Client: How can a small protein cover exposed hydrophobic side chains while also suiting the charged groups around them? That is the problem at this site on a Corynebacterium metallophosphoesterase family protein.

The target sequence is: MSDLHLGHRLVSELRGFVSTDQHDAVILNNLREIPDRVRLVCLGDISVRRDDEALQRLGELKREKSFRMILVPGNHDRVHPMFGMDSVREWTPKYREVFDVISFDLQVRIGRWLVLLTHIPRAVGEFAVVDPHQTDKLARWAAREGFECTVHGHAHSDVAIRRENVNVCLKATGLRPVSPAALEEMVTKAVRLKH

The starting minibinder, our first reference, is: KIKDLFSDDFLKKLGLSKNGNEYFIYYVFKSAFKEYEKYKKKVEEGKIKEIKNLKKIKDIIFDKHFKVAEEVLGLESVKKYVKLFKKEMKKIP

In silico complex, binder last:
């Protein structure tokens, strides 16, 4: 899953909610429907400027459901070095209370495919192109080459699959995490579109 | 030269463009270097007198930053890269 944006007014409105409270409640209730003791991989952007509130809510849910939580930081997460190392030092203890693992990408096998899990997609085609305000700074954190598929967030598109890219932003996944079986199916489709 | 330590060619030469964690550790090294350069500038401006301990201050600043990387990623994930960047740190006057 990616791009929760808990407490974010603008994203809540773009997703069609009347308030941030309604938006956040739907997302957290959808996470609460996941079976207990699941490993939950978040590909970044838990909030925008509301890290302490988002971490509190996710921490409560983690304890309730006994989730194992893995974070790939997004460019809005204050443990991301784009905020500077003082921010990383300040926020890391709070993030580590919720996230058992923090990694700036993950390399996994899904089915028979070598897959990259990251926040910012590869800048390939219109779908994979990030916000036009993206700087060279953001580009250095974009998806690495050498993978058969990239599973990503950031794009805020409702298009789930384009070429070798799988978008797991909540907007593209009905405000729900993607199951392992569904993810393998999406990865398989994306690999077929690589050419 | 120090400018070369922050180029894309340097990253490729060390093989540090392979994943985001390698880039994060490079960014940590770059951040430590920037703090050390700031300290040297304050010494040059006469705001800080402790010049003959400059190598020790370098070590303190770099160790502080690399310790943060260990807290984020875990010790085993960063151990070999910290050793690599400590070699590059010695080239900094």
């Amino acid at each position: 899953m990616s791009d929760l944006h808990l407490g974010h007014r603008l994203v809540s409105e773009l997703r069609g909610f009347v308030s941030t409270d309604q938006h956040d409640a739907v997302i957290l209730n959808n996470l609460r429907e996941i079976p207990d003791r699941v490993r939950l991989v978040c590909l970044g952007d838990i909030s925008v400027r509301r890290d302490d509130e988002a971490l509190q809510r996710l921490g409560e849910l983690k304890r309730e459901k006994s989730f194992r939580m893995i974070l790939v930081p997004g460019n809005h997460d204050r443990v991301h070095p784009m905020f500077g190392m003082d921010s990383v030092r300040e926020w890391t203890p709070k993030y580590r209370e919720v996230f058992d693992v923090i990694s700036f990408d993950l390399q996994v096998r899904i089915g028979r495919w070598l897959v990259l899990l990251t926040h910012i997609p590869r800048a390939v085609g219109e779908f994979a192109v990030v916000d036009p305000h993206q700087t060279d700074k953001l580009a250095r954190w974009a998806a690495r080459e050498g993978f058969e598929c990239t599973v990503h967030g950031h794009a805020h598109s409702d298009v789930a699959i384009r070429r070798e890219n799988v978008n797991v932003c909540l907007k593209a996944t009905g405000l729900r995490p993607v199951s392992p079986a569904a993810l393998e199916e999406m990865v398989t489709k994306a690999v077929r579109l690589k050419h | 030269k120090i400018k070369d330590l922050f180029s894309d060619d340097f990253l490729k030469k060390l093989g540090l463009s392979k994943n985001g964690n390698e880039y994060f550790i490079y960014y940590v090294f770059k951040s430590a270097f920037k703090e050390y350069e700031k300290y040297k500038k304050k010494v040059e401006e006469g705001k800080i007198k402790e010049i003959k301990n400059l190598k020790k201050i370098k070590d303190i600043i770099f160790d502080k930053h690399f310790k943060v990387a260990e807290e984020v990623l875990g010790l085993e994930s960063v151990k070999k890269y910290v050793k690599l960047f400590k070699k590059e740190m010695k080239k900094i006057p």

Consultant: All structures and binding outcomes here are predictions, not measurements. At the start, binder helices 2 and 3 cover the target's P81, M85, V88, I102, F104 and W141, with its R89, D105 and R140 alongside.

Client: What does Y23->K/F24->L do in binder helix 2?

Consultant: The predicted effect is strongly negative. Binder Y23 lies against target R140 and W141, and binder F24 against target P81, F104 and W141. The variant has no reliable bound arrangement. Lost aromatic packing is a plausible cause, but the two changes cannot be separated.

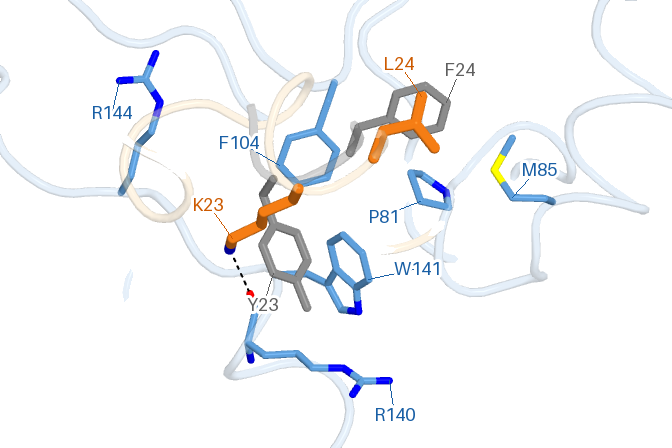
Y23->K/F24->L near target P81, F104, R140 and W141, with old side chains gray, new ones orange and target residues blue. Throughout, dashed lines are the polar contacts of just the one model drawn; some don't hold up in repeat predictions, and the text doesn't count them.

Client: And G20->L/F24->V?

Consultant: It underperforms badly in silico and cannot be placed with confidence. In the reference, the backbone of binder G20 hydrogen-bonds to target D105. Leucine might crowd that approach, while valine might fall short of the surface that binder F24 covers.

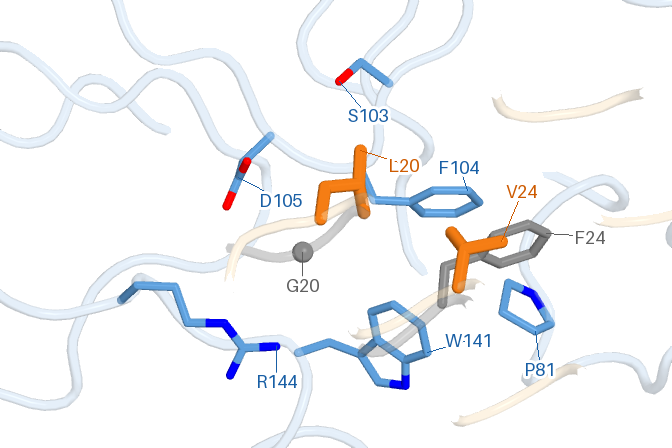
G20->L/F24->V, overlaid on the reference pose, near target P81, F104, D105 and W141.

Client: What about N53->S, in a binder loop?

Consultant: The predicted effect is neutral, so the reference stays. Neither side chain keeps steady contact with the target.

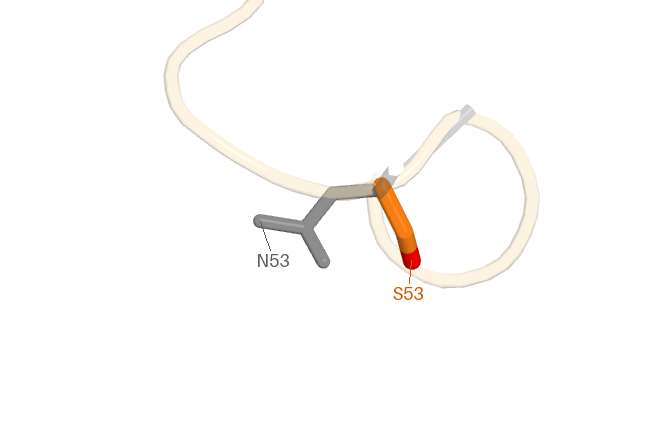
N53->S, with no target residue close enough to draw.

Client: How does V28->G/L73->V fare?

Consultant: It is far less likely to bind, by the model, and has no dependable pose. Binder V28 rests on target M85, and binder L73 on target F104. Both changes remove hydrophobic surface, and glycine may also loosen helix 2.

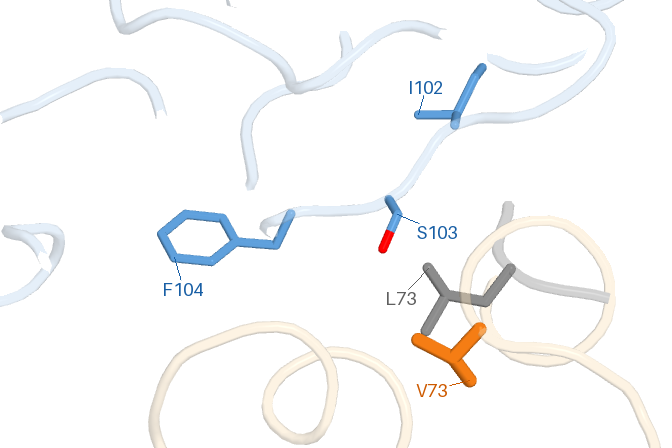
L73->V beside target I102, S103 and F104.

Client: What happens with V72->L, in helix 3?

Consultant: It outperforms the reference in silico and replaces it. Valine touches target T92, I102 and F104. Leucine keeps those partners, reaches target V79 and makes a backbone hydrogen bond to target R96, while binder L73 gains target I102. The longer side chain probably fills this hydrophobic patch more completely.

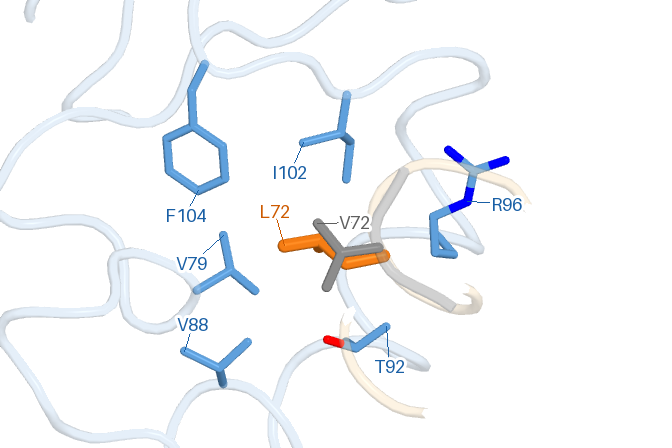
V72->L among target V79, T92, R96, I102 and F104.

Client: And N21->S/E71->R/L72->Y?

Consultant: The predicted effect is sharply negative, with no credible complex. Binder N21 hydrogen-bonds to target S103 and the F104 backbone, which serine may not reach. Binder E71 grazes target T92 and R96, where arginine could meet repulsion, and tyrosine may overfill the leucine's space. Any of these could be responsible.

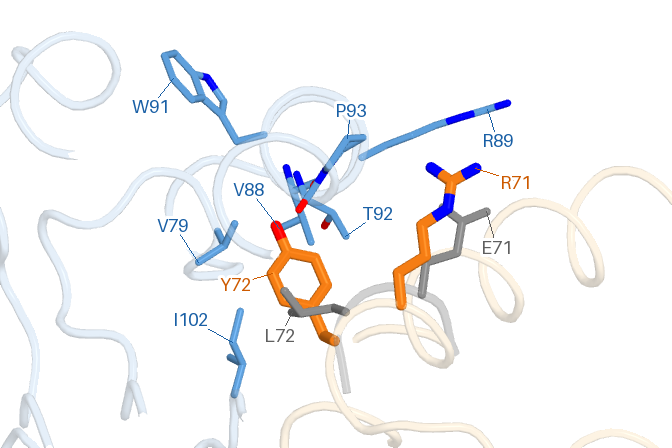
E71->R/L72->Y, overlaid on the reference pose, near target V79, T92, P93 and I102.

Client: What comes of G20->M/F24->K/Y27->L?

Consultant: By the model, it is much less likely to bind, and its placement is uncertain. Binder G20 sits near target D105, binder F24 covers target P81 and F104, and binder Y27 meets target M85 and hydrogen-bonds to the P81 backbone. Burying lysine could be costly, though either accompanying change may also hurt.

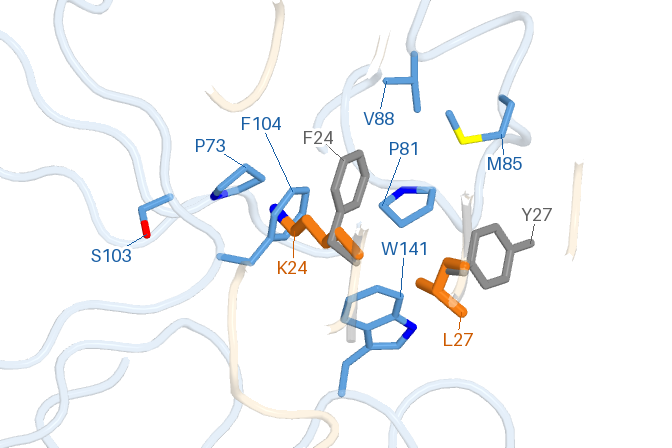
F24->K/Y27->L, overlaid on the reference pose, near target P81, M85, F104 and W141.

Client: What about Y23->F alone?

Consultant: It performs about equally in silico and is not kept. Both rings lie against target R140 and W141, suggesting that the hydroxyl adds little.

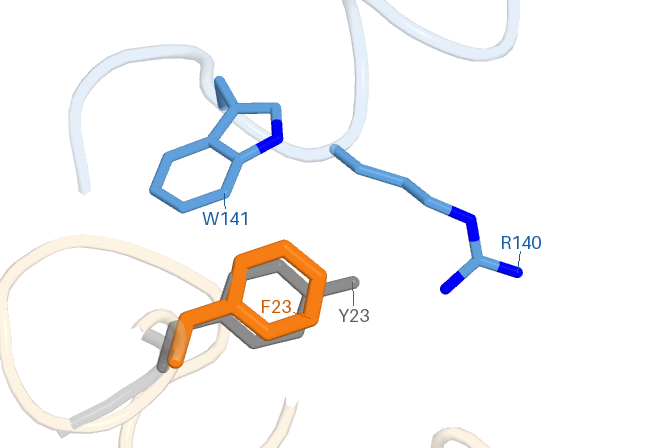
Y23->F beside target R140 and W141.

Client: How about N19->T/Y27->W/K64->E?

Consultant: The predicted effect is positive, making this the reference. At binder position 64, a lysine near the like-charged target R89 becomes a glutamate that forms a salt bridge with it. Binder W27 loses the hydrogen bond to target P81 but extends its packing to target G84 and V88. Binder T19 gives up a hydrogen bond to the target's A142 backbone, while binder D8 gains a salt bridge with target R140. Better charge pairing and broader packing may outweigh the losses, but no single change can take the credit.

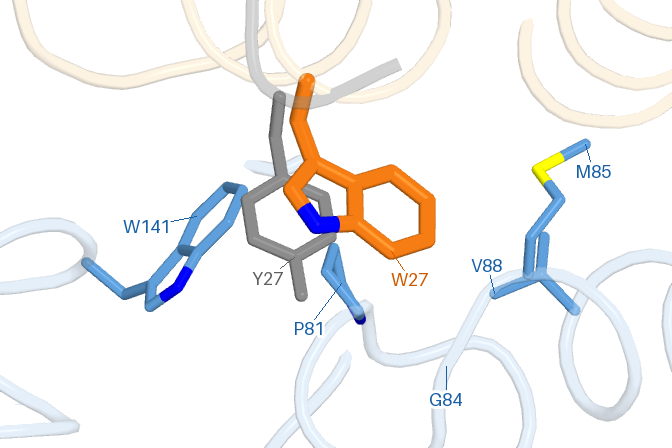
Y27->W against target P81, G84, M85 and V88.

Client: And K13->R, in helix 1?

Consultant: It is about as likely to bind, by the model, so lysine stays. The charge is conserved, and neither residue consistently reaches the target.

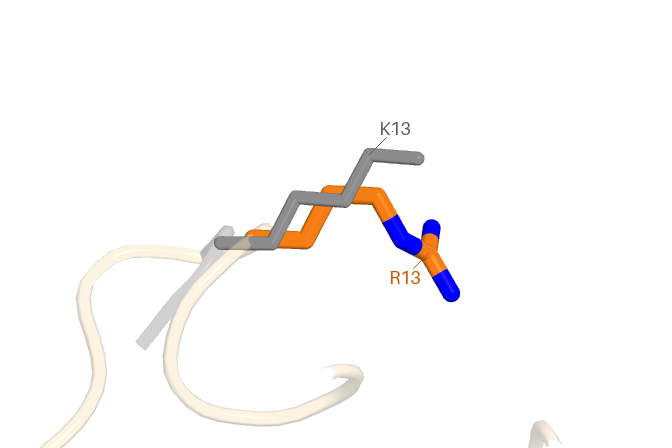
K13->R, with no target residue near enough to show.

Client: What does F24->W/L72->H do?

Consultant: It underperforms heavily in silico, leaving no trustworthy pose. Both original binder residues touch target F104 and the hydrophobic surface around it. Tryptophan may be too bulky there, or histidine too polar, or both.

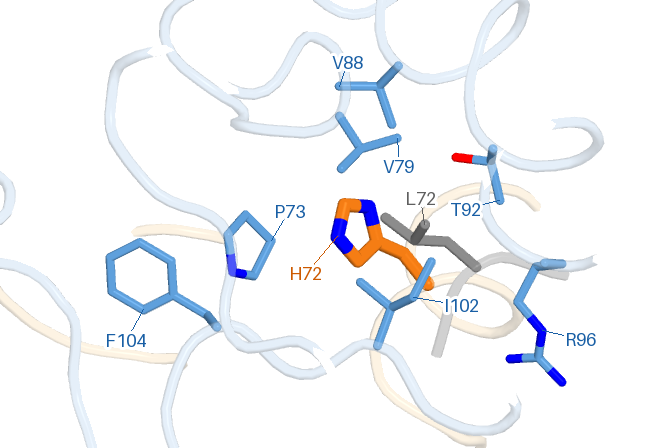
L72->H among target V79, T92, I102 and F104.

Client: What about Y23->R/W27->F?

Consultant: This variant is more likely to bind, by the model, and becomes the reference. Binder R23 keeps contact with target W141 and adds hydrogen bonds to the backbones of target R140 and A142. Binder F27 touches the same residues as tryptophan did. Binder L16 and G20 gain backbone hydrogen bonds to target E145 and D105, respectively, although binder D8 loses its salt bridge. The new bonds may explain the gain, but neither change is isolated.

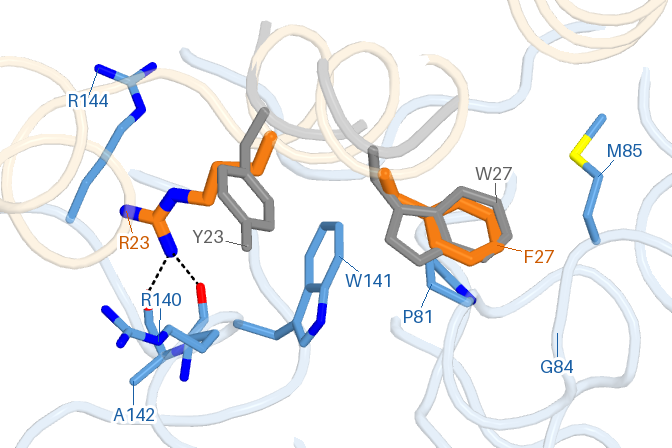
Y23->R/W27->F near target P81, M85, R140, W141 and A142.

Client: How does L72->Q compare?

Consultant: The predicted effect is negative, so leucine remains. Glutamine hydrogen-bonds to target T92 and still touches target I102 and F104, but loses target V79. Binder E64 also loses its salt bridge. Apparently the new hydrogen bond does not repay placing an amide among hydrophobic groups.

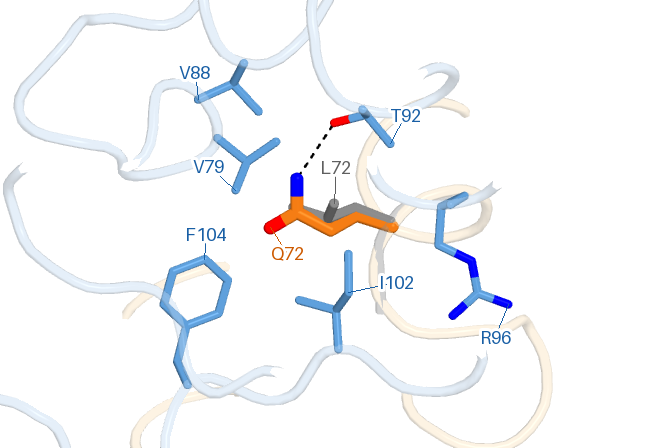
L72->Q among target V79, T92, I102 and F104.

Client: And L73->Y?

Consultant: It underperforms by a wide margin in silico. Binder L73 sits against target I102 and F104, whereas the variant finds no convincing position. The larger, rigid ring may not fit.

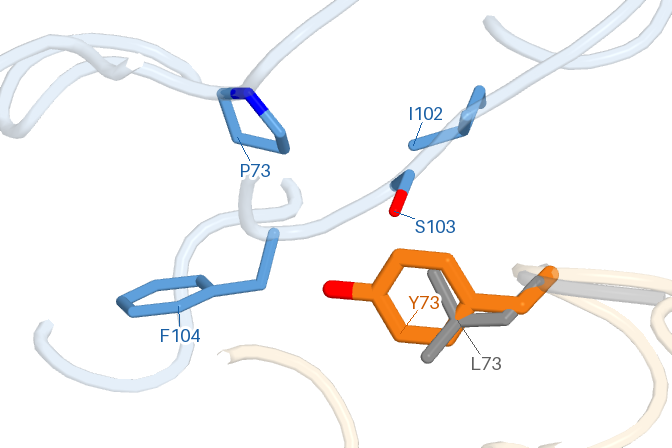
L73->Y near target P73, I102, S103 and F104.

Client: What happens with S17->P/R23->K/E71->L?

Consultant: It is less likely to bind, by the model, and is not kept. Binder K23 retains the hydrogen bond to the target's R140 backbone but loses the one to A142. Binder P17 loses serine's glancing contact with target R144 and may distort helix 1, where L16 loses its bond to target E145. Binder L71 adds packing against target P93 and R96, seemingly too little to compensate.

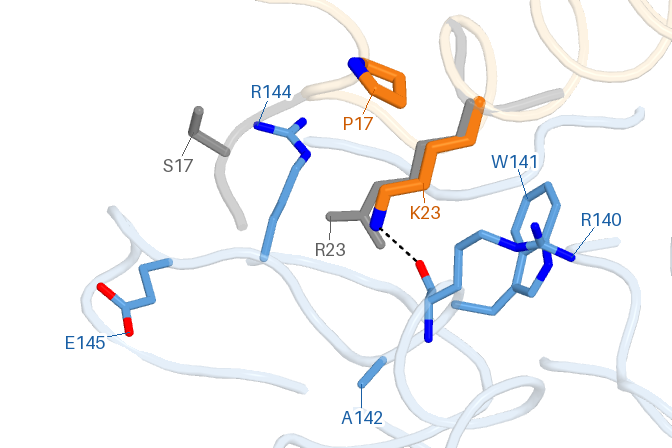
S17->P/R23->K near target R140, W141, A142, R144 and E145.

Client: Which design is best overall?

Consultant: The one carrying N19->T/Y23->R/Y27->F/K64->E/V72->L, which far outperforms the start in silico.

Its sequence is: KIKDLFSDDFLKKLGLSKTGNERFIYFVFKSAFKEYEKYKKKVEEGKIKEIKNLKKIKDIIFDEHFKVAEELLGLESVKKYVKLFKKEMKKIP

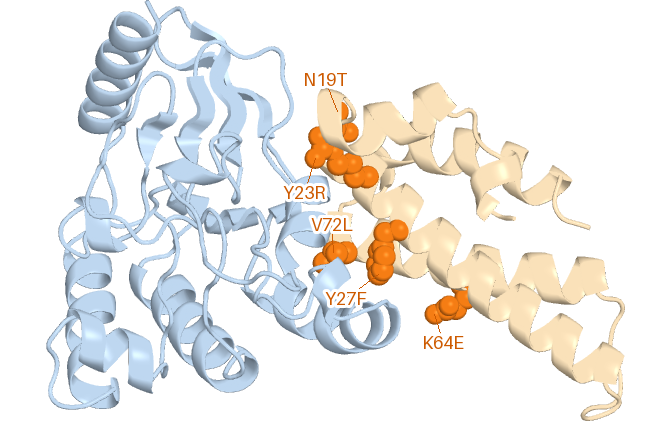
The final complex, with the target pale blue, the binder pale orange and side chains that differ from the start as orange spheres.

Client: So what does this target want from a binder?

Consultant: The predictions favor a closely fitted hydrophobic center. Binder F24, F27, V28 and V68 cover the target's P81, M85 and V88 surface, with F24 also reaching target F104 and W141. Leucines at binder positions 72 and 73 meet target I102 and F104. Position 72 has the clearest evidence, since leucine beats both valine and glutamine as single changes.

Around that center, the favored design pairs binder E64 with target R89, binder N21 with target S103 and F104, and binder R23 with the target backbone at R140 and A142. Support for these comes from combined changes, so it is less certain.

The predictions argue against glutamine at binder position 72 and tyrosine at 73. More tentatively, they discourage replacing binder F24, enlarging G20, or shrinking V28 and L73 together.